Client: The target is an acylphosphatase from Hyphomicrobiales: MSVDLFAFHVRITGKVQGVSYRAWTRDEAVQLGLTGWVRNEGDGSVSALIVGTSKSTSAMLERLWDGPSGSKVRAVDPQAIILDRALDGFVIADTV

The starting nanobody, numbered sequentially, is: EVQLVESGGGLVQAGGSLRLSCVASGITIEDRFLAWYRQPPGNERDWVATISKRGLYYADSVKGRFTVSRDNAKNTLYLQMNSLEPEDTATYYCWDQDNEIWGQGTLVTVSS

Predicted complex (target, then binder):
Amino acid sequence: MSVDLFAFHVRITGKVQGVSYRAWTRDEAVQLGLTGWVRNEGDGSVSALIVGTSKSTSAMLERLWDGPSGSKVRAVDPQAIILDRALDGFVIADTV
Amino acid sequence: EVQLVESGGGLVQAGGSLRLSCVASGITIEDRFLAWYRQPPGNERDWVATISKRGLYYADSVKGRFTVSRDNAKNTLYLQMNSLEPEDTATYYCWDQDNEIWGQGTLVTVSS
């Protein structure tokens, strides 16, 4: 089986800041073997880049609807992007 | 074995509509993570839309114009394409992410 590299930039809206959503997201991504990053945005949303196999990215997109206790996800909005190679690790990034 | 067969492509004028179908066999499409991709002439395959158990997702370029759906009784995935533009010209493929299987594609040509 050929394993292709899939990448999505994902915007998550709802009650997702100040509720440990980024730490939860990193932990789930690591469990799935994904690389990328997650960060808060100035508008109250959370953004993530998830990179991995088709199966792992699909699983992550489903999990992002859950979030940790105290969160309430209203929408998960991915956009596929093209990357030539996987990134190193999965990190919580600072708001730009 | 898992097979996906696309149909419904053709020649359409800008502003027109088409509905693409992707008939699945060897799997039950209910609750599966299924997607449409397209490959414009001379370009790479681009993601178009995804349907999953929990959501419907669309590339920004097609939001508001395209709708992905499924009919579980017919084991068929659909892509309703409205307000077509010449830039939508491509071969459209359905994709089953769990089995990593592509269909053969169906050609859509949008003339100005």
């Amino acid at each position: 089986m050929s394993v292709d590299l899939f990448a999505f930039h994902v915007r998550i809206t709802g009650k997702v800041q100040g509720v440990s959503y980024r730490a939860w997201t990193r932990d789930e991504a690591v469990q799935l073997g994904l690389t990328g990053w997650v960060r808060n945005e100035g508008d109250g949303s959370v953004s993530a880049l998830i990179v991995g196999t088709s199966k792992s990215t699909s699983a992550m997109l489903e999990r992002l609807w859950d979030g940790p206790s105290g969160s309430k996800v209203r929408a998960v909005d991915p956009q596929a992007i093209i990357l030539d190679r996987a990134l190193d690790g999965f990190v919580i990034a600072d708001t730009v | 074995e898992v097979q996906l067969v696309e149909s419904g492509g053709g020649l359409v004028q800008a502003g027109g509509s088409l509905r693409l179908s992707c008939v699945a066999s060897g799997i039950t499409i209910e609750d599966r993570f299924l997607a449409w991709y397209r490959q414009p002439p001379g370009n790479e395959r681009d993601w178009v839309a995804t349907i999953s158990k929990r959501g419907l997702y669309y590339a920004d370029s097609v939001k508001g114009r395209f709708t992905v759906s499924r009919d579980n009784a017919k084991n068929t995935l659909y892509l309703q394409m409205n307000s077509l533009e010449p830039e939508d010209t491509a071969t459209y493929y359905c994709w089953d992410q769990d089995n990593e299987i592509w269909g053969q594609g169906t050609l859509v040509t949008v003339s100005s």

Consultant: Every structure and every change in binding we discuss is a prediction, not a measurement.

Client: The binder's Tyr57, in CDR2, hydrogen-bonds to the target's Trp65 and rests against Val76 and Pro78. What does Y57I do to predicted affinity?

Consultant: It reduces it sharply, and no reliable binding pose emerges. Isoleucine has neither the hydroxyl nor the flat ring, so it probably cannot reach Trp65 while covering the nonpolar patch beside it. The starting design remains the parent.

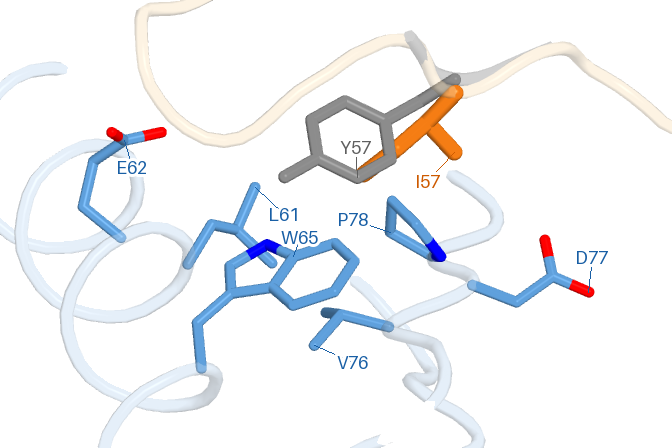
Y57I overlaid on the parent's pose near the target's Trp65, Val76 and Pro78, with the old side chain gray, the new one orange and target residues blue. Here and below, any dashes link polar atoms that lie close in one sampled model; the discussion ignores those that don't recur across predictions.

Client: Gly55, also in CDR2, makes no lasting contact with the target. Is modelled binding tighter or looser after G55A?

Consultant: Tighter. The new methyl group lies against the target's Trp65, and the binder's Tyr37 picks up a contact with the target's Phe6. Alanine likely fills a small gap beside the tryptophan ring. This design becomes the parent.

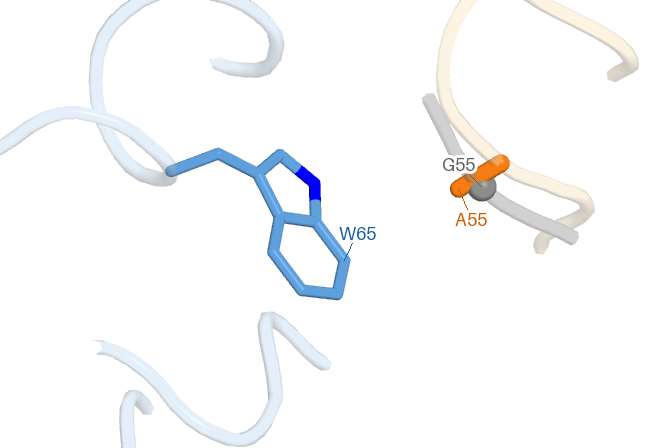
G55A beside the target's Trp65.

Client: Thr28 in CDR1 has no steady contact either. Does T28S leave the target bound more firmly than the parent does?

Consultant: No, about as firmly, by prediction. Serine also stays clear of the target, so the missing methyl group presumably matters little. The parent keeps Thr28.

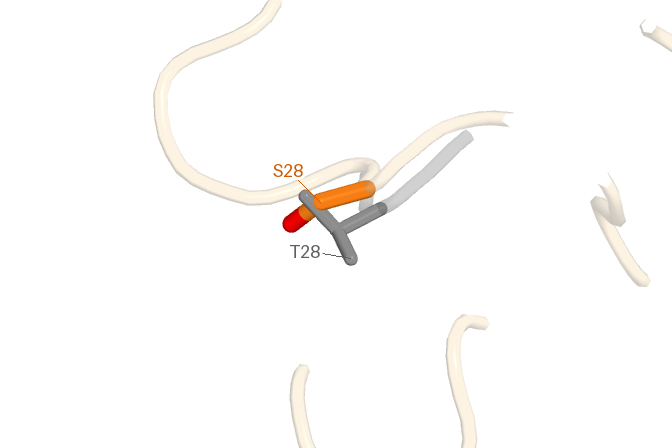
T28S, with no target residue near enough to draw.

Client: Glu100 in CDR3 only grazes the target's Lys55. How does E100D affect computed affinity?

Consultant: It raises it. Asp100 settles against the target's Ser54, though near the like charge of Asp4. The binder's Gln97 gains hydrogen bonds to the target's Ser54 and Thr57, and its Asp98 gains one to Ser58. Contacts with the target's Phe6, Phe8 and Glu62 backbone are lost, but the shorter side chain seems to let CDR3 sit closer along the helix. E100D joins G55A in the parent.

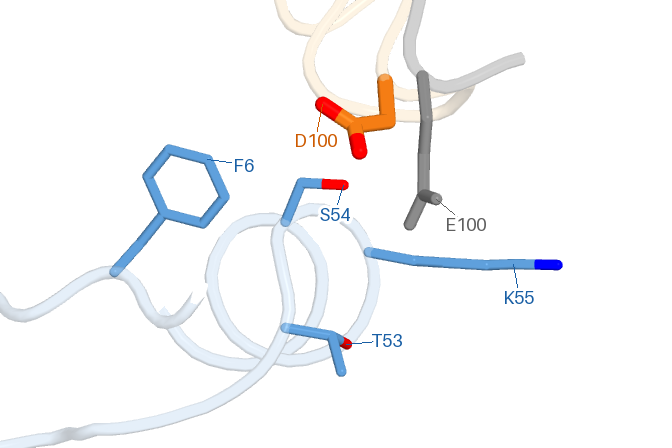
E100D with the target's Phe6, Thr53, Ser54 and Lys55.

Client: Ser52 in CDR2 hydrogen-bonds to the target's Glu62. Tighter or looser after S52M?

Consultant: Much looser, in the prediction. The binder shifts, and Met52 finds no stable contact. The binder's Arg54 loses its salt bridge to Glu62, while Phe33 and Trp47 come away from the target's Leu61 and Gln79. Methionine is probably too long for this spot, so Ser52 stays.

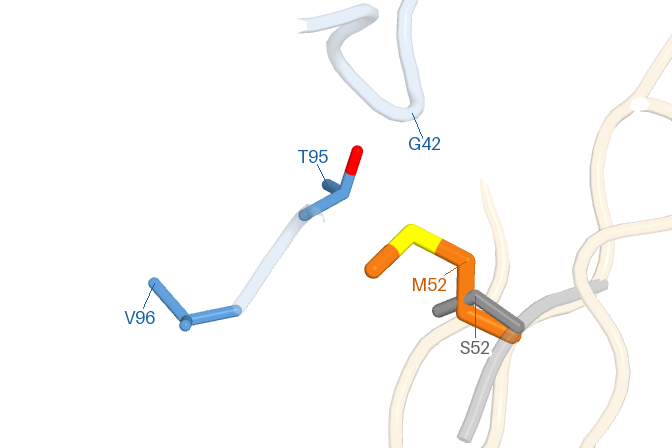
S52M, with the parent overlaid on the variant's pose, and the target's Gly42, Thr95 and Val96.

Client: Arg54 in CDR2 forms salt bridges with the target's Glu62 and Asp66 and lies against Trp65. Does R54K hold the target more firmly than the parent?

Consultant: No, the prediction is far less firmly. Lysine keeps the Trp65 contact and the bridge to Asp66, but loses Glu62. Positive charge alone appears insufficient: arginine's broad guanidinium group can span these acids in a way that lysine's compact tip may not. Arg54 stays.

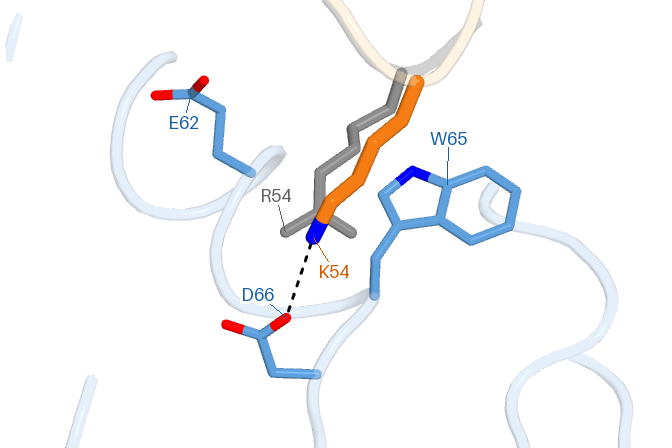
R54K with the target's Glu62, Trp65 and Asp66.

Client: Take the same arginine, paired with Glu62 and Asp66. What does R54E do to affinity?

Consultant: Predicted affinity falls steeply, and there is no dependable pose. Glutamate would bring a negative charge up to the target's acids, likely turning attraction into repulsion. The parent is unchanged.

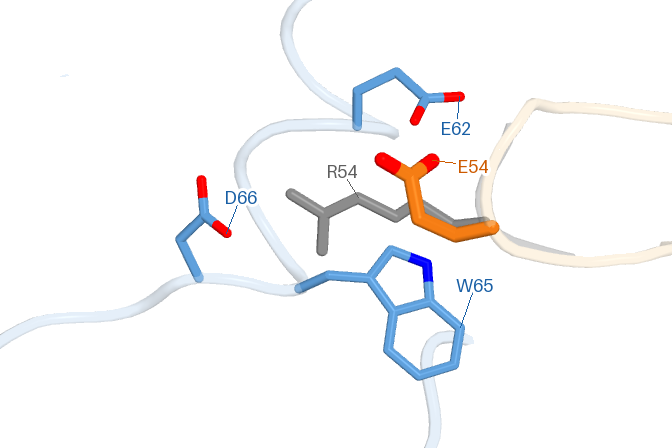
R54E overlaid on the parent's pose, with the target's Glu62, Trp65 and Asp66.

Client: The binder's Asp100 touches the target's Ser54 and sits near Asp4. Tighter or looser after D100Y?

Consultant: Looser, as modelled. Tyrosine removes the like charge but only brushes the target's Thr53 and Ser54. The binder's Gln97 loses its backbone hydrogen bond to Ser54, and Arg54 trades its Glu62 salt bridge for other contacts with that residue. The ring may be too bulky for CDR3 to stay seated, so Asp100 is kept.

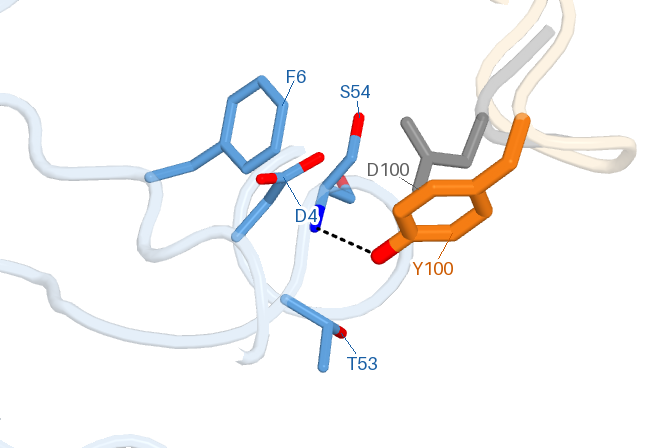
D100Y with the target's Asp4, Phe6, Thr53 and Ser54.

Client: The binder's Ala55 rests on the target's Trp65. Is the target bound more firmly with A55V?

Consultant: No, far less firmly in the model. The pose moves, and Val55 lands on the target's Leu61 and Glu62 instead. Some new contacts form, but the binder's Tyr57 loses its hydrogen bond to Trp65. The gap apparently fits a methyl group and not a branched side chain. Ala55 stays.

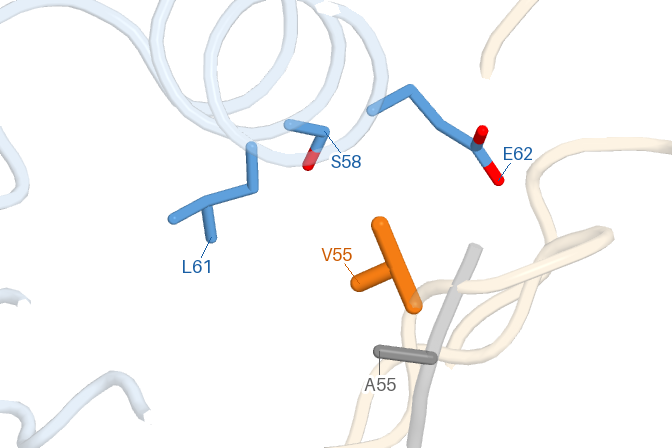
A55V, with the parent overlaid on the variant's pose, and the target's Ser58, Leu61 and Glu62.

Client: Back to the binder's Ser52 and its hydrogen bond to the target's Glu62. What does S52P do to expected affinity?

Consultant: It reduces it greatly, leaving no credible pose. Proline lacks the hydroxyl and constrains the backbone, which could distort the loop carrying Arg54 and Tyr57. The parent keeps its serine.

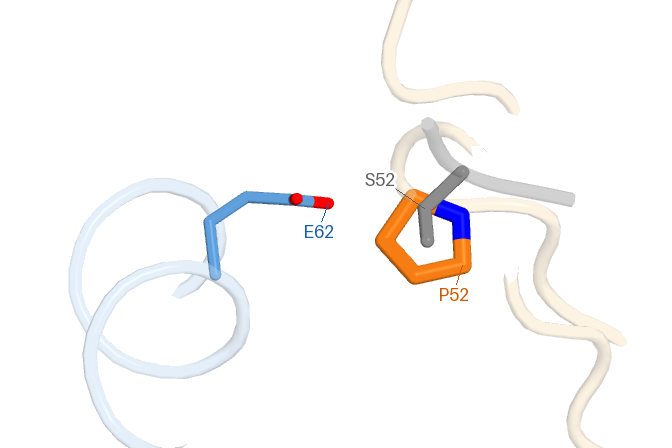
S52P overlaid on the parent's pose, with the target's Glu62.

Client: Gln97 in CDR3 hydrogen-bonds to the target's Ser54 and Thr57 and lies along Ser54 and Ser58. Tighter or looser after Q97M?

Consultant: The prediction is looser. Met97 only skims those serines and makes none of the hydrogen bonds. The binder's Asp98 and Asp100 also let go of the target's Ser58 and Ser54. A flexible nonpolar chain seems to give up the polar contacts without enough packing in return, so it is not adopted.

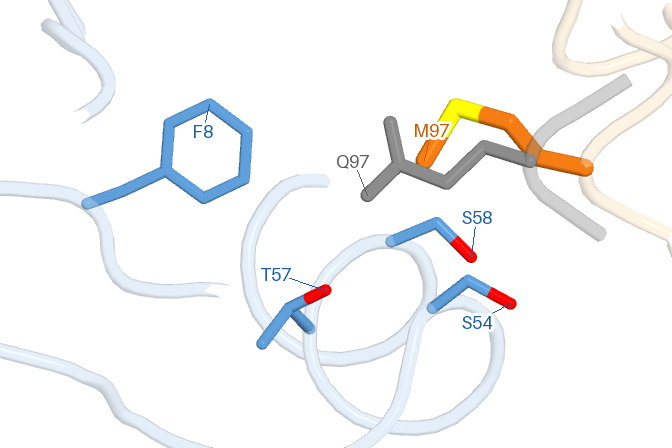
Q97M with the target's Phe8, Ser54, Thr57 and Ser58.

Client: Phe33 in CDR1 lies against the target's Ser58, Leu61 and Glu62. Does F33H bind more firmly than the parent?

Consultant: No, it is predicted to bind far less firmly, with no trustworthy pose. Histidine keeps a ring but is more polar, and burying its nitrogens against this stretch of helix may be costly. Phe33 stays.

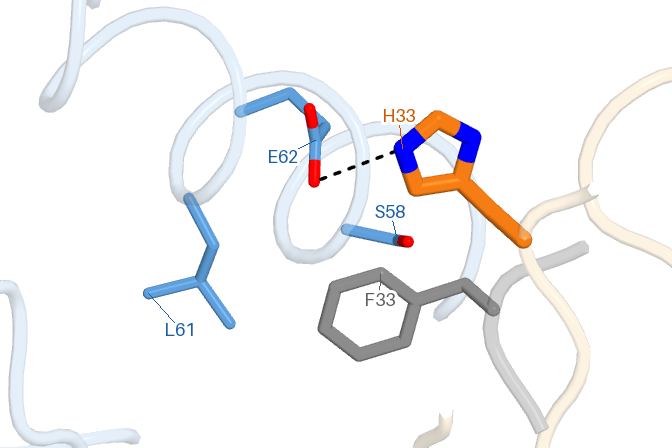
F33H with the target's Ser58, Leu61 and Glu62.

Client: Consider the binder's Asp100 again, against the target's Ser54 and near Asp4. What does D100H do to affinity?

Consultant: It cuts predicted affinity heavily. His100 scarcely reaches Ser54, the binder's Trp95 loses that serine, and Arg54 loses its salt bridge to the target's Glu62. Glutamate, tyrosine and histidine all fare worse than aspartate, which suggests a short side chain suits this site, though the contacts don't explain why histidine costs more than tyrosine. Asp100 stays.

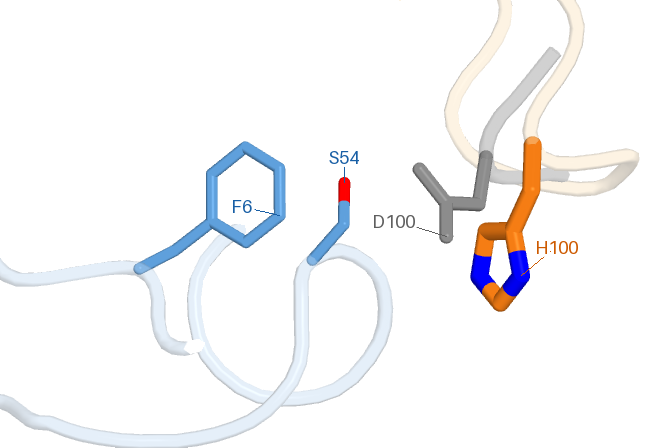
D100H with the target's Phe6 and Ser54.

Client: In this parent, the binder's Tyr57 hydrogen-bonds to the target's Trp65 and covers Pro78. Tighter or looser after Y57L?

Consultant: Far looser by prediction, with no convincing pose. As with isoleucine, being hydrophobic seems not to be enough, although these designs cannot separate the ring's role from the hydroxyl's. Tyr57 stays.

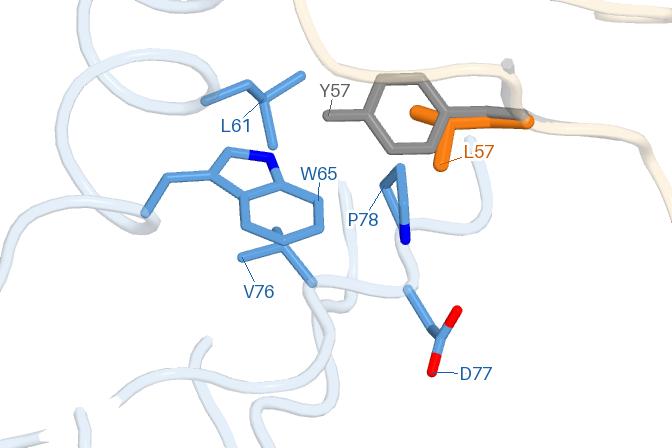
Y57L overlaid on the parent's pose, near the target's Trp65, Val76 and Pro78.

Client: The binder's Arg54 still engages the target's Glu62, Trp65 and Asp66. Is the target held more firmly after R54G?

Consultant: No, much less firmly in the model, and no pose can be assigned with confidence. Glycine has no side chain to pair with the acids or cover the tryptophan, and it may loosen the loop too. Arg54 is retained.

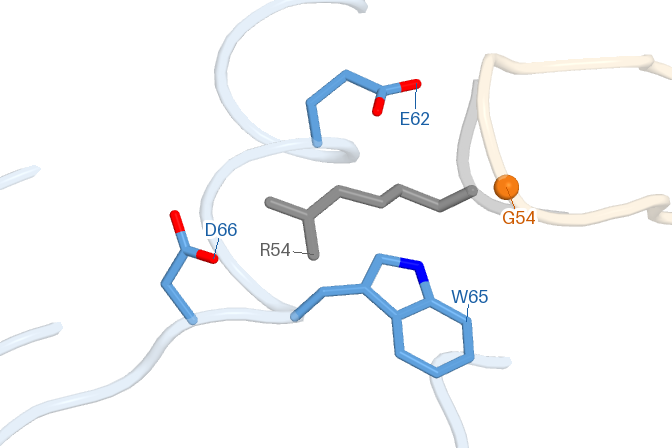
R54G overlaid on the parent's pose, with the target's Glu62, Trp65 and Asp66.

Client: The binder's Gln97 has those hydrogen bonds to the target's Ser54 and Thr57, and also touches Ser58. What does Q97F do to predicted affinity?

Consultant: It raises it greatly. Phe97 lies across the target's Lys55, Ser58 and Ala59, and its backbone hydrogen-bonds to Lys55. The binder's Trp95, Tyr37 and Trp47 gain contacts with the target's Lys55, Phe6 and Phe8, respectively. Losses include the Ser52 hydrogen bond to the target's Glu62 and the Phe33 contact with Leu61. A rigid, flat ring probably covers this helix as methionine could not. Q97F is carried into the parent.

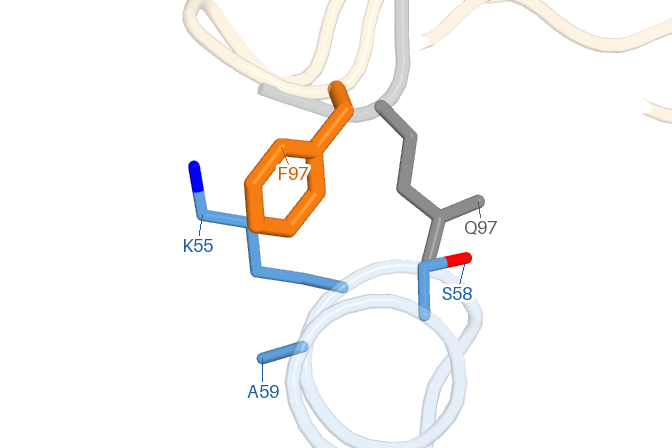
Q97F, with the parent overlaid on the variant's pose, and the target's Lys55, Ser58 and Ala59.

Client: The binder's Phe33 now touches the target's Ser58 and Glu62. Tighter or looser after F33V?

Consultant: Neither, really, in the prediction. Val33 touches only Glu62, but the binder's Ser52 regains its hydrogen bond to that residue and Trp95 gains one to the target's Ser54, perhaps offsetting the smaller surface. The ring seems dispensable in this parent, though histidine was tried in a different one. Phe33 is kept.

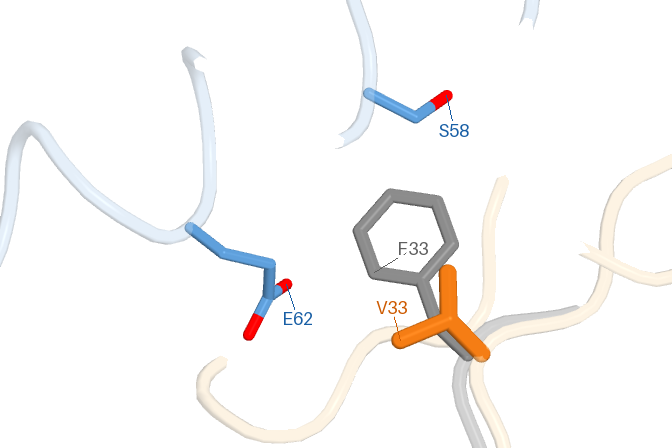
F33V with the target's Ser58 and Glu62.

Client: Which design is best overall?

Consultant: The one with G55A+Q97F+E100D, which has a confidently modelled interface and is predicted to bind far better than the start: EVQLVESGGGLVQAGGSLRLSCVASGITIEDRFLAWYRQPPGNERDWVATISKRALYYADSVKGRFTVSRDNAKNTLYLQMNSLEPEDTATYYCWDFDNDIWGQGTLVTVSS

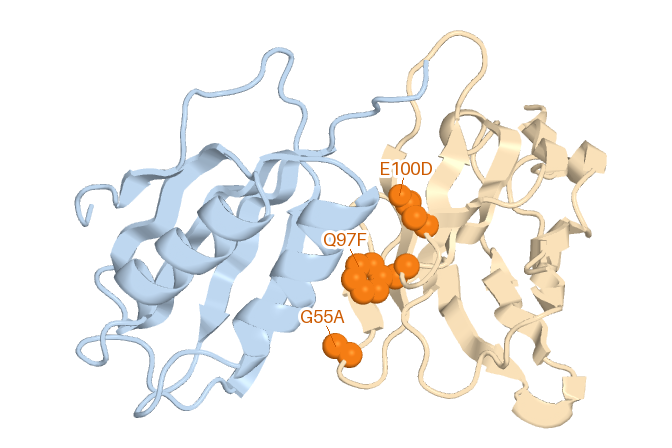
The final complex, with the target pale blue, the binder pale orange and side chains that differ from the start as orange spheres.

Client: So what does this target want from a binder?

Consultant: The predictions favor two main holds on its helical face. In CDR2, they favor Arg54 spanning the target's Glu62 and Asp66, Tyr57 reaching Trp65 and Pro78, and alanine at 55. Serine suits 52, perhaps for its size and ordinary backbone, since the best design lacks its hydrogen bond. In CDR3, they favor phenylalanine at 97 over the target's Lys55, Ser58 and Ala59, with a short aspartate at 100. Binder position 33 appears to want a nonpolar side chain.

The target's strands add support: its Phe6 and Phe8 meet the binder's Tyr37 and Trp47, and its Gln79 hydrogen-bonds to the binder's Tyr58 and Asp60, although no substitution probes those positions.

On the binder, the predictions argue against replacing Arg54, even with lysine, and against aliphatic residues at 57, methionine or proline at 52, valine at 55, methionine at 97, histidine at 33 and larger side chains at 100.